Client: What stands out at this site on the target, a bacterial nucleotidyltransferase domain-containing protein?

Consultant: A phenylalanine on a helix, offering its ring to the nanobody, with an arginine about a turn away. Structures and binding outcomes here all come from computation, not from experiment.

Client: I number each chain sequentially, without an antibody scheme.

The target is: MLTDDMKEELVGRIKSAERIDKIFLFGSEAAGTAGPGSDIDLLVVLDKMTMPSSFQERSANYLLISRAIRDIEKKHPIDLLVYTRPEFEKIKASGSLFVQRVLREGIELS

The starting nanobody is: QVQLVETGGGLVQPGGSLRLSCTASGFTGFIYMMTWYRQAPGKQRELVAVIEILLDEINYTDSVRGRFTISRDNTKNMVYLQMNSLKPEDTAVYYCNVFFNSSWGQGTQVTVSS

A model of the two together, with the target as the first chain:
């Protein structure tokens, strides 16, 4: 189970790396069903208004956040998603069942 | 922990077609992006195609645009690369991967030769 101190540390590191719109914790940690070896599932929405135009640009956004939390990731596996605001809005508008579940069952940490 | 298996490579004449398959196993989460890369002898591994599943966006490197098609089977964590109008410069080992996984499969050899 992810502690409140660890949640605060994750949020602090992520916000130090970039301007952030939202951080969602989802999956088993958010549902309270995490067991030993469960991953930490995070979806980070950057406070950027651009739609990435290339795989490289999208990858750079991911790496900004991934590097900030790397030391925690070494101890606690983290599944990380990183999107800009227009990317997240597009996914929400698509009716994605995954995003609906994140919004319904996830915990906003930011 | 993710295992990637590429199949479908082979020897083909210029102008021919091949269909590559990629199976990702050992993955317990949602696969958000699947990629194809290739590596020719003496060259760096290069991106060929990517499909971003949540955004429903597909990108290709310029040299394959219009000839290659990436697609997926939504039910099986499988991705495909249909390669048409193959050229000698497409000769390479082809690899698939999932979003920022650091491990690679063995790849599948594609050889385009007369």
């Amino acid at each position: 189970m992810l502690t409140d101190d660890m949640k605060e540390e994750l949020v602090g590191r992520i916000k130090s790396a970039e301007r952030i719109d939202k951080i969602f914790l989802f999956g088993s940690e958010a549902a309270g069903t995490a067991g030993p070896g469960s991953d930490i599932d995070l979806l980070v929405v950057l406070d950027k208004m651009t739609m990435p135009s290339s795989f490289q640009e999208r990858s750079a956004n991911y790496l900004l956040i991934s590097r900030a939390i790397r030391d925690i990731e070494k101890k606690h596996p983290i599944d990380l998603l990183v999107y800009t605001r227009p990317e997240f809005e597009k996914i929400k508008a698509s009716g994605s069942l995954f995003v609906q579940r994140v919004l319904r069952e996830g915990i906003e940490l930011s | 922990q993710v295992q990637l298996v590429e199949t479908g490579g082979g020897l083909v004449q210029p102008g021919g077609s091949l269909r590559l398959s990629c199976t990702a196993s050992g993955f317990t989460g949602f696969i958000y992006m699947m990629t194809w890369y290739r590596q020719a002898p003496g060259k760096q591994r290069e991106l060929v195609a990517v499909i971003e599943i949540l955004l429903d966006e597909i990108n290709y490197t310029d040299s394959v645009r219009g000839r290659f098609t990436i697609s997926r089977d939504n039910t099986k964590n499988m991705v495909y690369l249909q390669m048409n109008s193959l050229k000698p410069e497409d000769t390479a080992v082809y690899y698939c991967n999932v979003f920022f996984n650091s491990s690679w499969g063995q790849g599948t050899q594609v050889t385009v030769s007369s």

How do they meet?

Consultant: That phenylalanine, target Phe55, lies against binder Met33, Leu47 and Val50. In CDR1, Phe30 and Tyr32 cover target Phe98. In CDR2, Leu54 and Leu55 rest on target Tyr83 and Ile91, while Glu57 pairs with target Arg58 and Lys90. In CDR3, Phe99 and Phe100 meet target Tyr62.

Client: The first round edits the binder with Y32M. What happens?

Consultant: It is expected to reduce affinity. Binder Tyr32 packs against target Leu81 and Phe98, whereas the methionine variant has no reliable pose. A flexible chain may be a poor substitute for a flat ring here. The starting design remains the baseline.

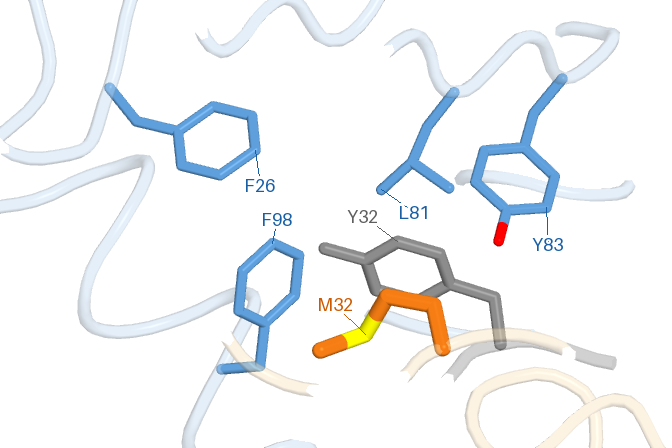
Y32M beside target Leu81 and Phe98, with the old side chain gray, the new one orange and target residues blue. Throughout, dashed lines are the polar contacts of just the one model drawn; a bond that most other predictions lack is treated as absent in the text.

Client: What about Y32L+L55F+F99L?

Consultant: A large reduction in affinity is expected, so the baseline stays. The edits alter binder Tyr32 on target Leu81 and Phe98, binder Leu55 against target Tyr83, Glu87, Lys90 and Ile91, and binder Phe99 on target Tyr62. All the replacements are hydrophobic but differ in shape. With no dependable pose, none can be singled out.

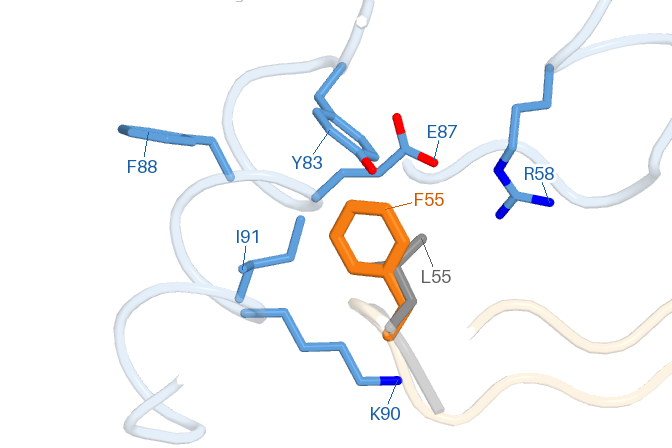
L55F overlaid on the baseline pose, near target Tyr83, Glu87, Lys90 and Ile91.

Client: And Y32E+V50A+L54G?

Consultant: These are expected to reduce affinity sharply and are dropped. Binder position 32 brings a charge to a hydrophobic patch, Val50 shrinks beside target Phe55, and Leu54 loses the side chain that meets target Tyr83, Ile91 and Phe98. Any of these could hurt, and the variant's placement is too uncertain to tell.

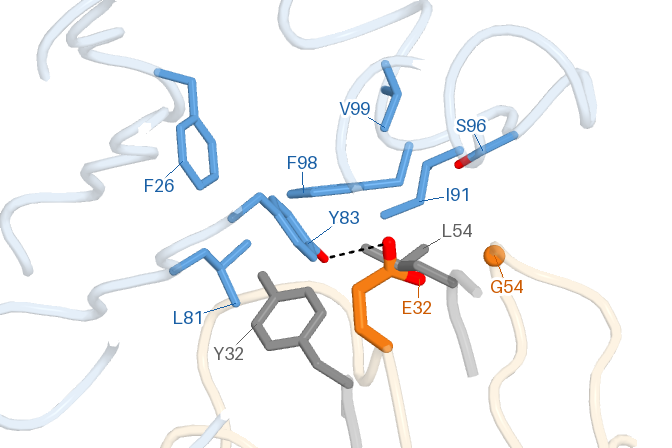
Y32E and L54G near target Leu81, Tyr83, Ile91 and Phe98.

Client: How does Y32H fare?

Consultant: It is expected to enhance affinity and becomes the baseline. Binder His32 keeps the contact with target Leu81 but gives up Phe98, while binder Phe100 gains packing on target Phe55. Given the methionine result, a flat ring may suit this spot, with a smaller one letting the binder settle differently.

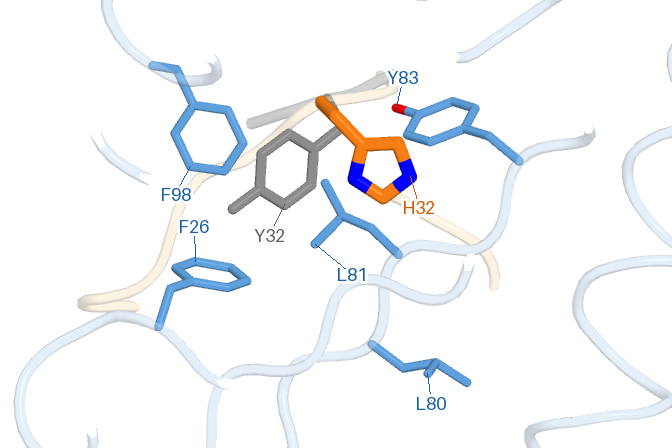
Y32H beside target Leu81, Tyr83 and Phe98.

Client: What does L54W+L55Y+F100K do?

Consultant: Expected affinity falls steeply, and the baseline holds. The binder's leucines on target Tyr83 and Ile91 become bulky aromatics, and its Phe100, which lies on target Phe55, Ser59 and Tyr62, becomes a charged chain. Crowding or lost ring packing could be responsible, but no trustworthy pose emerges.

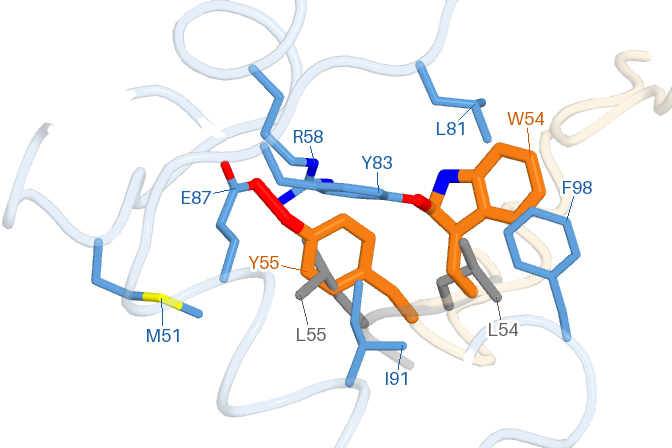
L54W and L55Y near target Tyr83, Glu87, Ile91 and Phe98.

Client: Next is M33L.

Consultant: Affinity is expected to stay about level, so the edit is not kept. Binder Met33 touches target Phe55 and Arg58. Leucine retains only Phe55, and binder Glu52 picks up packing on target Tyr83. Either hydrophobic side chain seems adequate beside the target's ring.

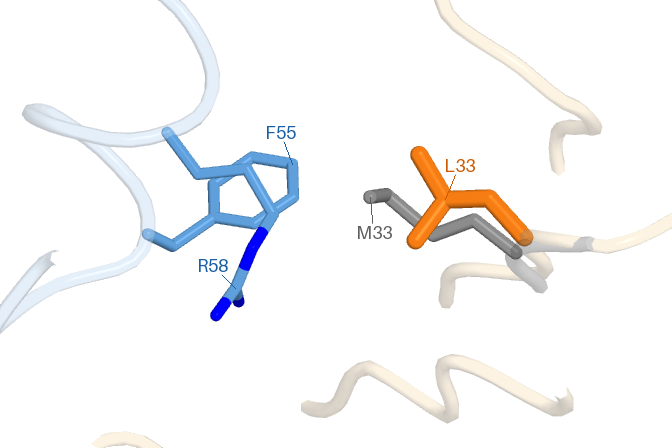
M33L with target Phe55 and Arg58.

Client: And F99N?

Consultant: This edit is expected to enhance affinity greatly, and it joins the baseline. Binder Phe99 has no steady target contact by this stage, and neither does asparagine. Elsewhere, binder Glu52 trades its hydrogen bond to target Tyr83 for packing and a salt bridge with Arg58, which binder Met33 stops touching. The effect may be indirect, through the shape of CDR3, but the contacts do not explain its size.

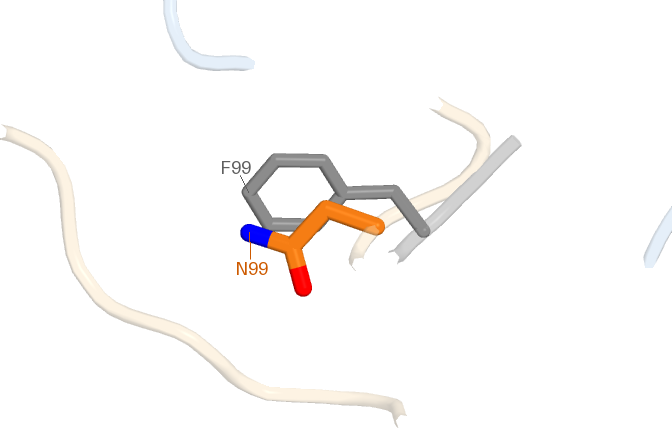
F99N, with no target residue close enough to draw.

Client: What comes of G29L+L55Q+F100Y?

Consultant: Together they are expected to reduce affinity substantially, and none is kept. Binder Gly29 grazes target Asp79, while leucine there makes no lasting contact. Binder Leu55 packs on target Tyr83, Glu87 and Ile91, but glutamine only brushes Arg58, Tyr83 and Glu87. Binder Tyr100 keeps target Ser59 and Tyr62, adds a hydrogen bond to Ser59 and leaves Phe55. This round alone cannot apportion the loss.

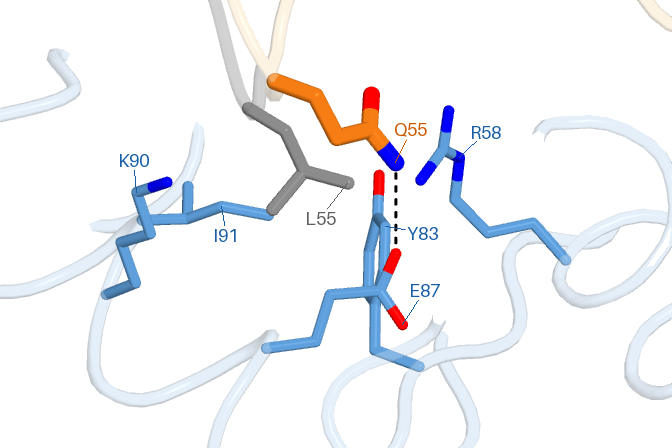
L55Q among target Arg58, Tyr83, Glu87 and Ile91.

Client: What about L55Q by itself?

Consultant: Again a large reduction in affinity is expected, so leucine stays. Binder Gln55 packs on target Arg58 and hydrogen-bonds to Glu87, but abandons Tyr83 and Ile91. Binder Asn99 gains a hydrogen bond to target Asp79. Meanwhile, the binder loses Thr28's hydrogen bond to target Asp39, Thr35's packing on target Phe55 and Glu57's salt bridge to target Lys90. The new polar contacts apparently cannot replace leucine's hydrophobic fit, and this edit could account for the previous round's loss.

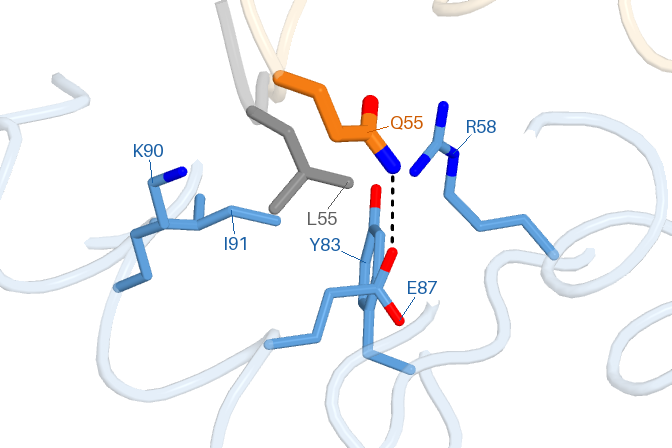
L55Q with target Arg58, Tyr83, Glu87, Lys90 and Ile91.

Client: How about E52Y+I53V+F100Y?

Consultant: The combination is expected to enhance affinity and is carried forward whole. Binder Tyr52 packs on target Arg58 without glutamate's salt bridge, and aromatic rings often sit well against arginine. Binder position 53 has no steady contact before or after. Binder Tyr100 packs on target Ser59 and Tyr62 and adds a hydrogen bond to Ser59, though both it and binder Thr35 lose target Phe55. No single edit can claim the gain.

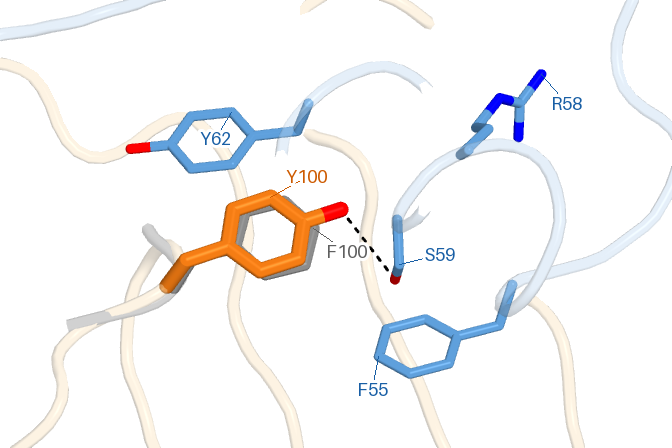
F100Y near target Phe55, Ser59 and Tyr62.

Client: What does L54M do?

Consultant: Lower affinity is expected, so the baseline is unchanged. Binder Leu54 nestles against target Tyr83, Ile91, Phe98 and Val99, and methionine keeps all but Val99. The branched side chain probably fills this hydrophobic patch better than an unbranched, flexible one.

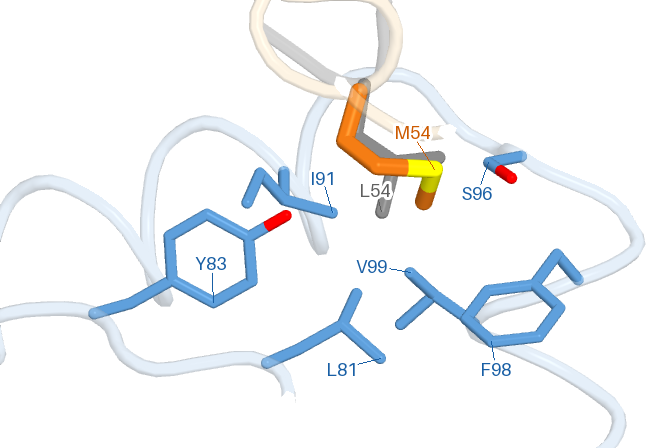
L54M among target Tyr83, Ile91, Phe98 and Val99.

Client: And S102D?

Consultant: Expected affinity hardly moves, and the edit is left out. Neither serine nor aspartate at this CDR3 position holds a contact with the target, so the added charge presumably has little to act on.

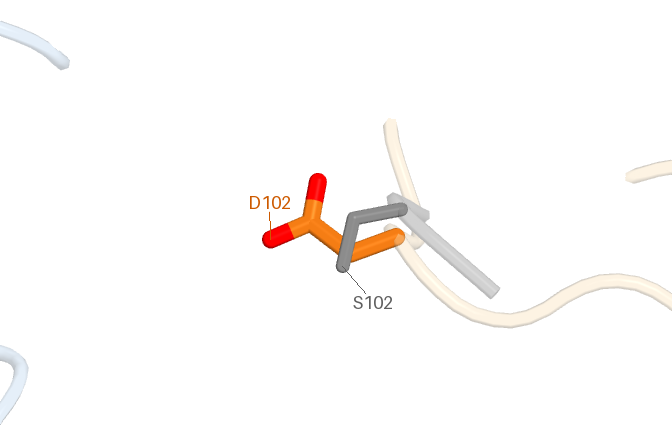
S102D, with no target residue near enough to show.

Client: What does M33L do on the current baseline?

Consultant: It is expected to leave affinity much the same, so methionine stays. Binder Met33 packs on target Phe55, which leucine only skims. Binder Thr35, Tyr52 and Tyr100 gain contact with that ring, while Tyr100 loses its hydrogen bond to target Ser59. These shifts may roughly cancel.

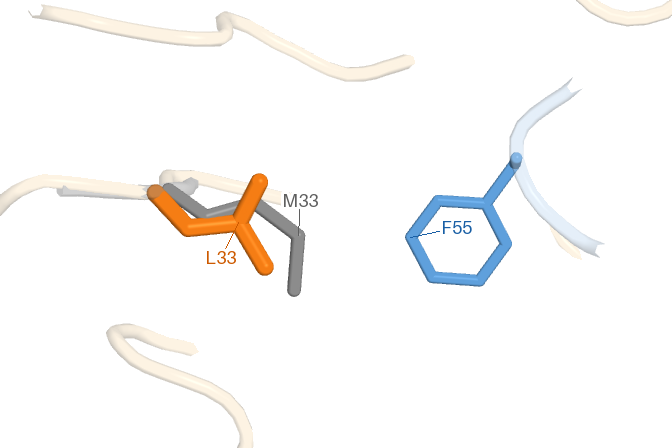
M33L beside target Phe55.

Client: Then G29D+L54K+E57D?

Consultant: A steep drop in affinity is expected, and the baseline stands. Binder position 29 gains a negative charge near target Asp79, and position 54 brings a positive one to the patch around target Ile91 and Phe98. Shortening binder Glu57 may strain its salt bridges to target Arg58 and Lys90. Each is a plausible cause, but no convincing pose is available to separate them.

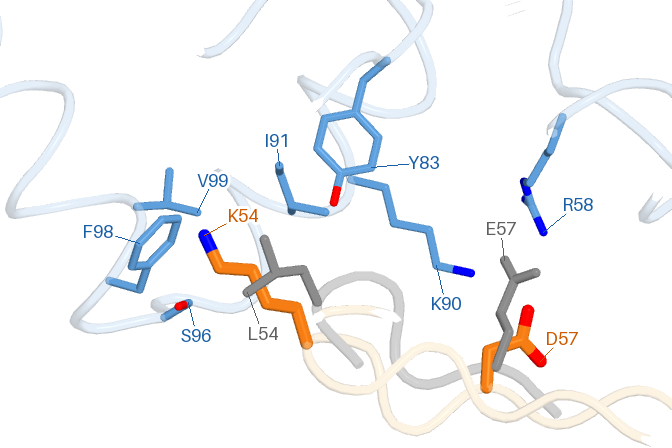
L54K and E57D overlaid on the baseline pose, near target Arg58, Lys90, Ile91 and Phe98.

Client: How does Y52L compare?

Consultant: It is expected to reduce affinity, so tyrosine stays. Binder Leu52 still packs on target Arg58, and on target Phe55 the binder gains Tyr100 but loses Tyr37. A broad ring may suit arginine's flat, charged end better than leucine does, although this does not show that tyrosine beats the original glutamate.

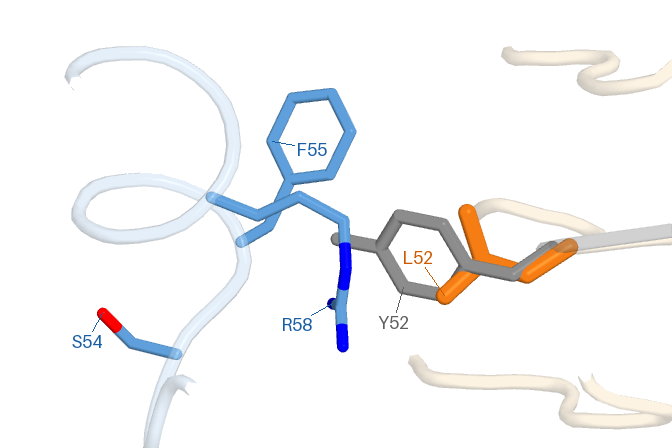
Y52L near target Ser54, Phe55 and Arg58.

Client: And E57R?

Consultant: Expected affinity is far lower, and the edit is discarded. Binder Glu57 forms salt bridges with target Arg58 and Lys90, while the arginine variant cannot be placed with confidence. Reversing the charge probably turns attraction into repulsion.

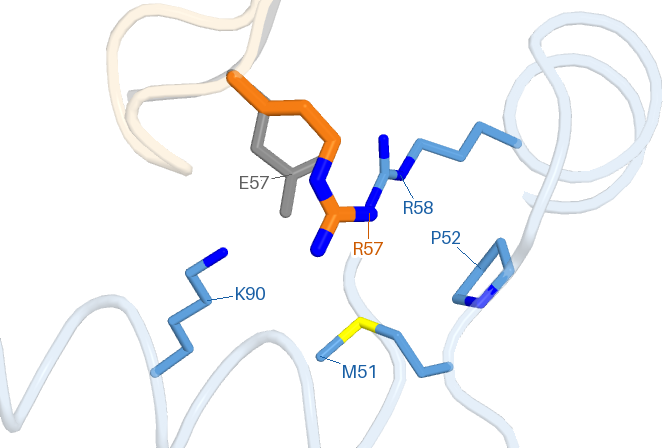
E57R overlaid on the baseline pose, near target Arg58 and Lys90.

Client: Which design comes out best overall?

Consultant: The one carrying Y32H+E52Y+I53V+F99N+F100Y. Its interface is confidently modelled, and it is expected to have much higher affinity than the starting design.

Its sequence is: QVQLVETGGGLVQPGGSLRLSCTASGFTGFIHMMTWYRQAPGKQRELVAVIYVLLDEINYTDSVRGRFTISRDNTKNMVYLQMNSLKPEDTAVYYCNVNYNSSWGQGTQVTVSS

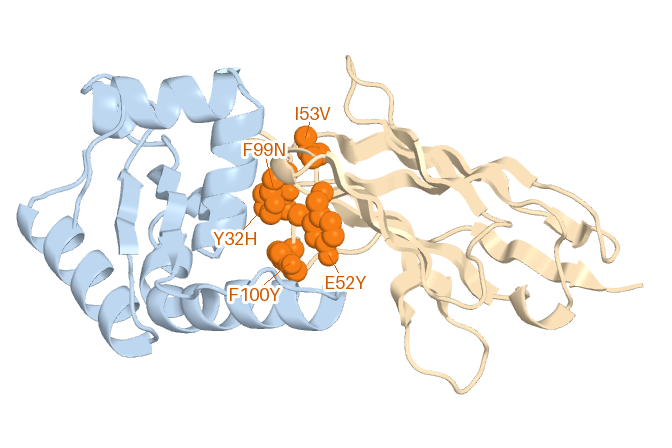
The final complex, with the target pale blue, the binder pale orange and side chains that differ from the start as orange spheres.

Client: So what does this target want from a binder?

Consultant: The predictions favor leucines at binder positions 54 and 55, covering target Tyr83 and Ile91, with Leu54 also reaching target Phe98 and Val99. They favor glutamate at binder position 57 for target Arg58 and Lys90, and tyrosine over leucine at binder position 52 against that same arginine.

The preferred design surrounds target Phe55 with binder Met33, Tyr37, Leu47 and Val50, and leucine is tolerated at 33. Binder Phe30 covers target Phe98, and the small ring of binder His32 suits target Leu81. In CDR3, asparagine is strongly favored over phenylalanine at 99 despite lacking a steady contact. Binder Tyr100 meets target Ser59 and Tyr62, though its own benefit is never isolated.

On the binder, the predictions argue against methionine at 32 or 54, glutamine at 55 and arginine at 57. Bulky aromatics at 54 and 55, and glycine or lysine at 54, also look unpromising, but that evidence comes only from combined edits.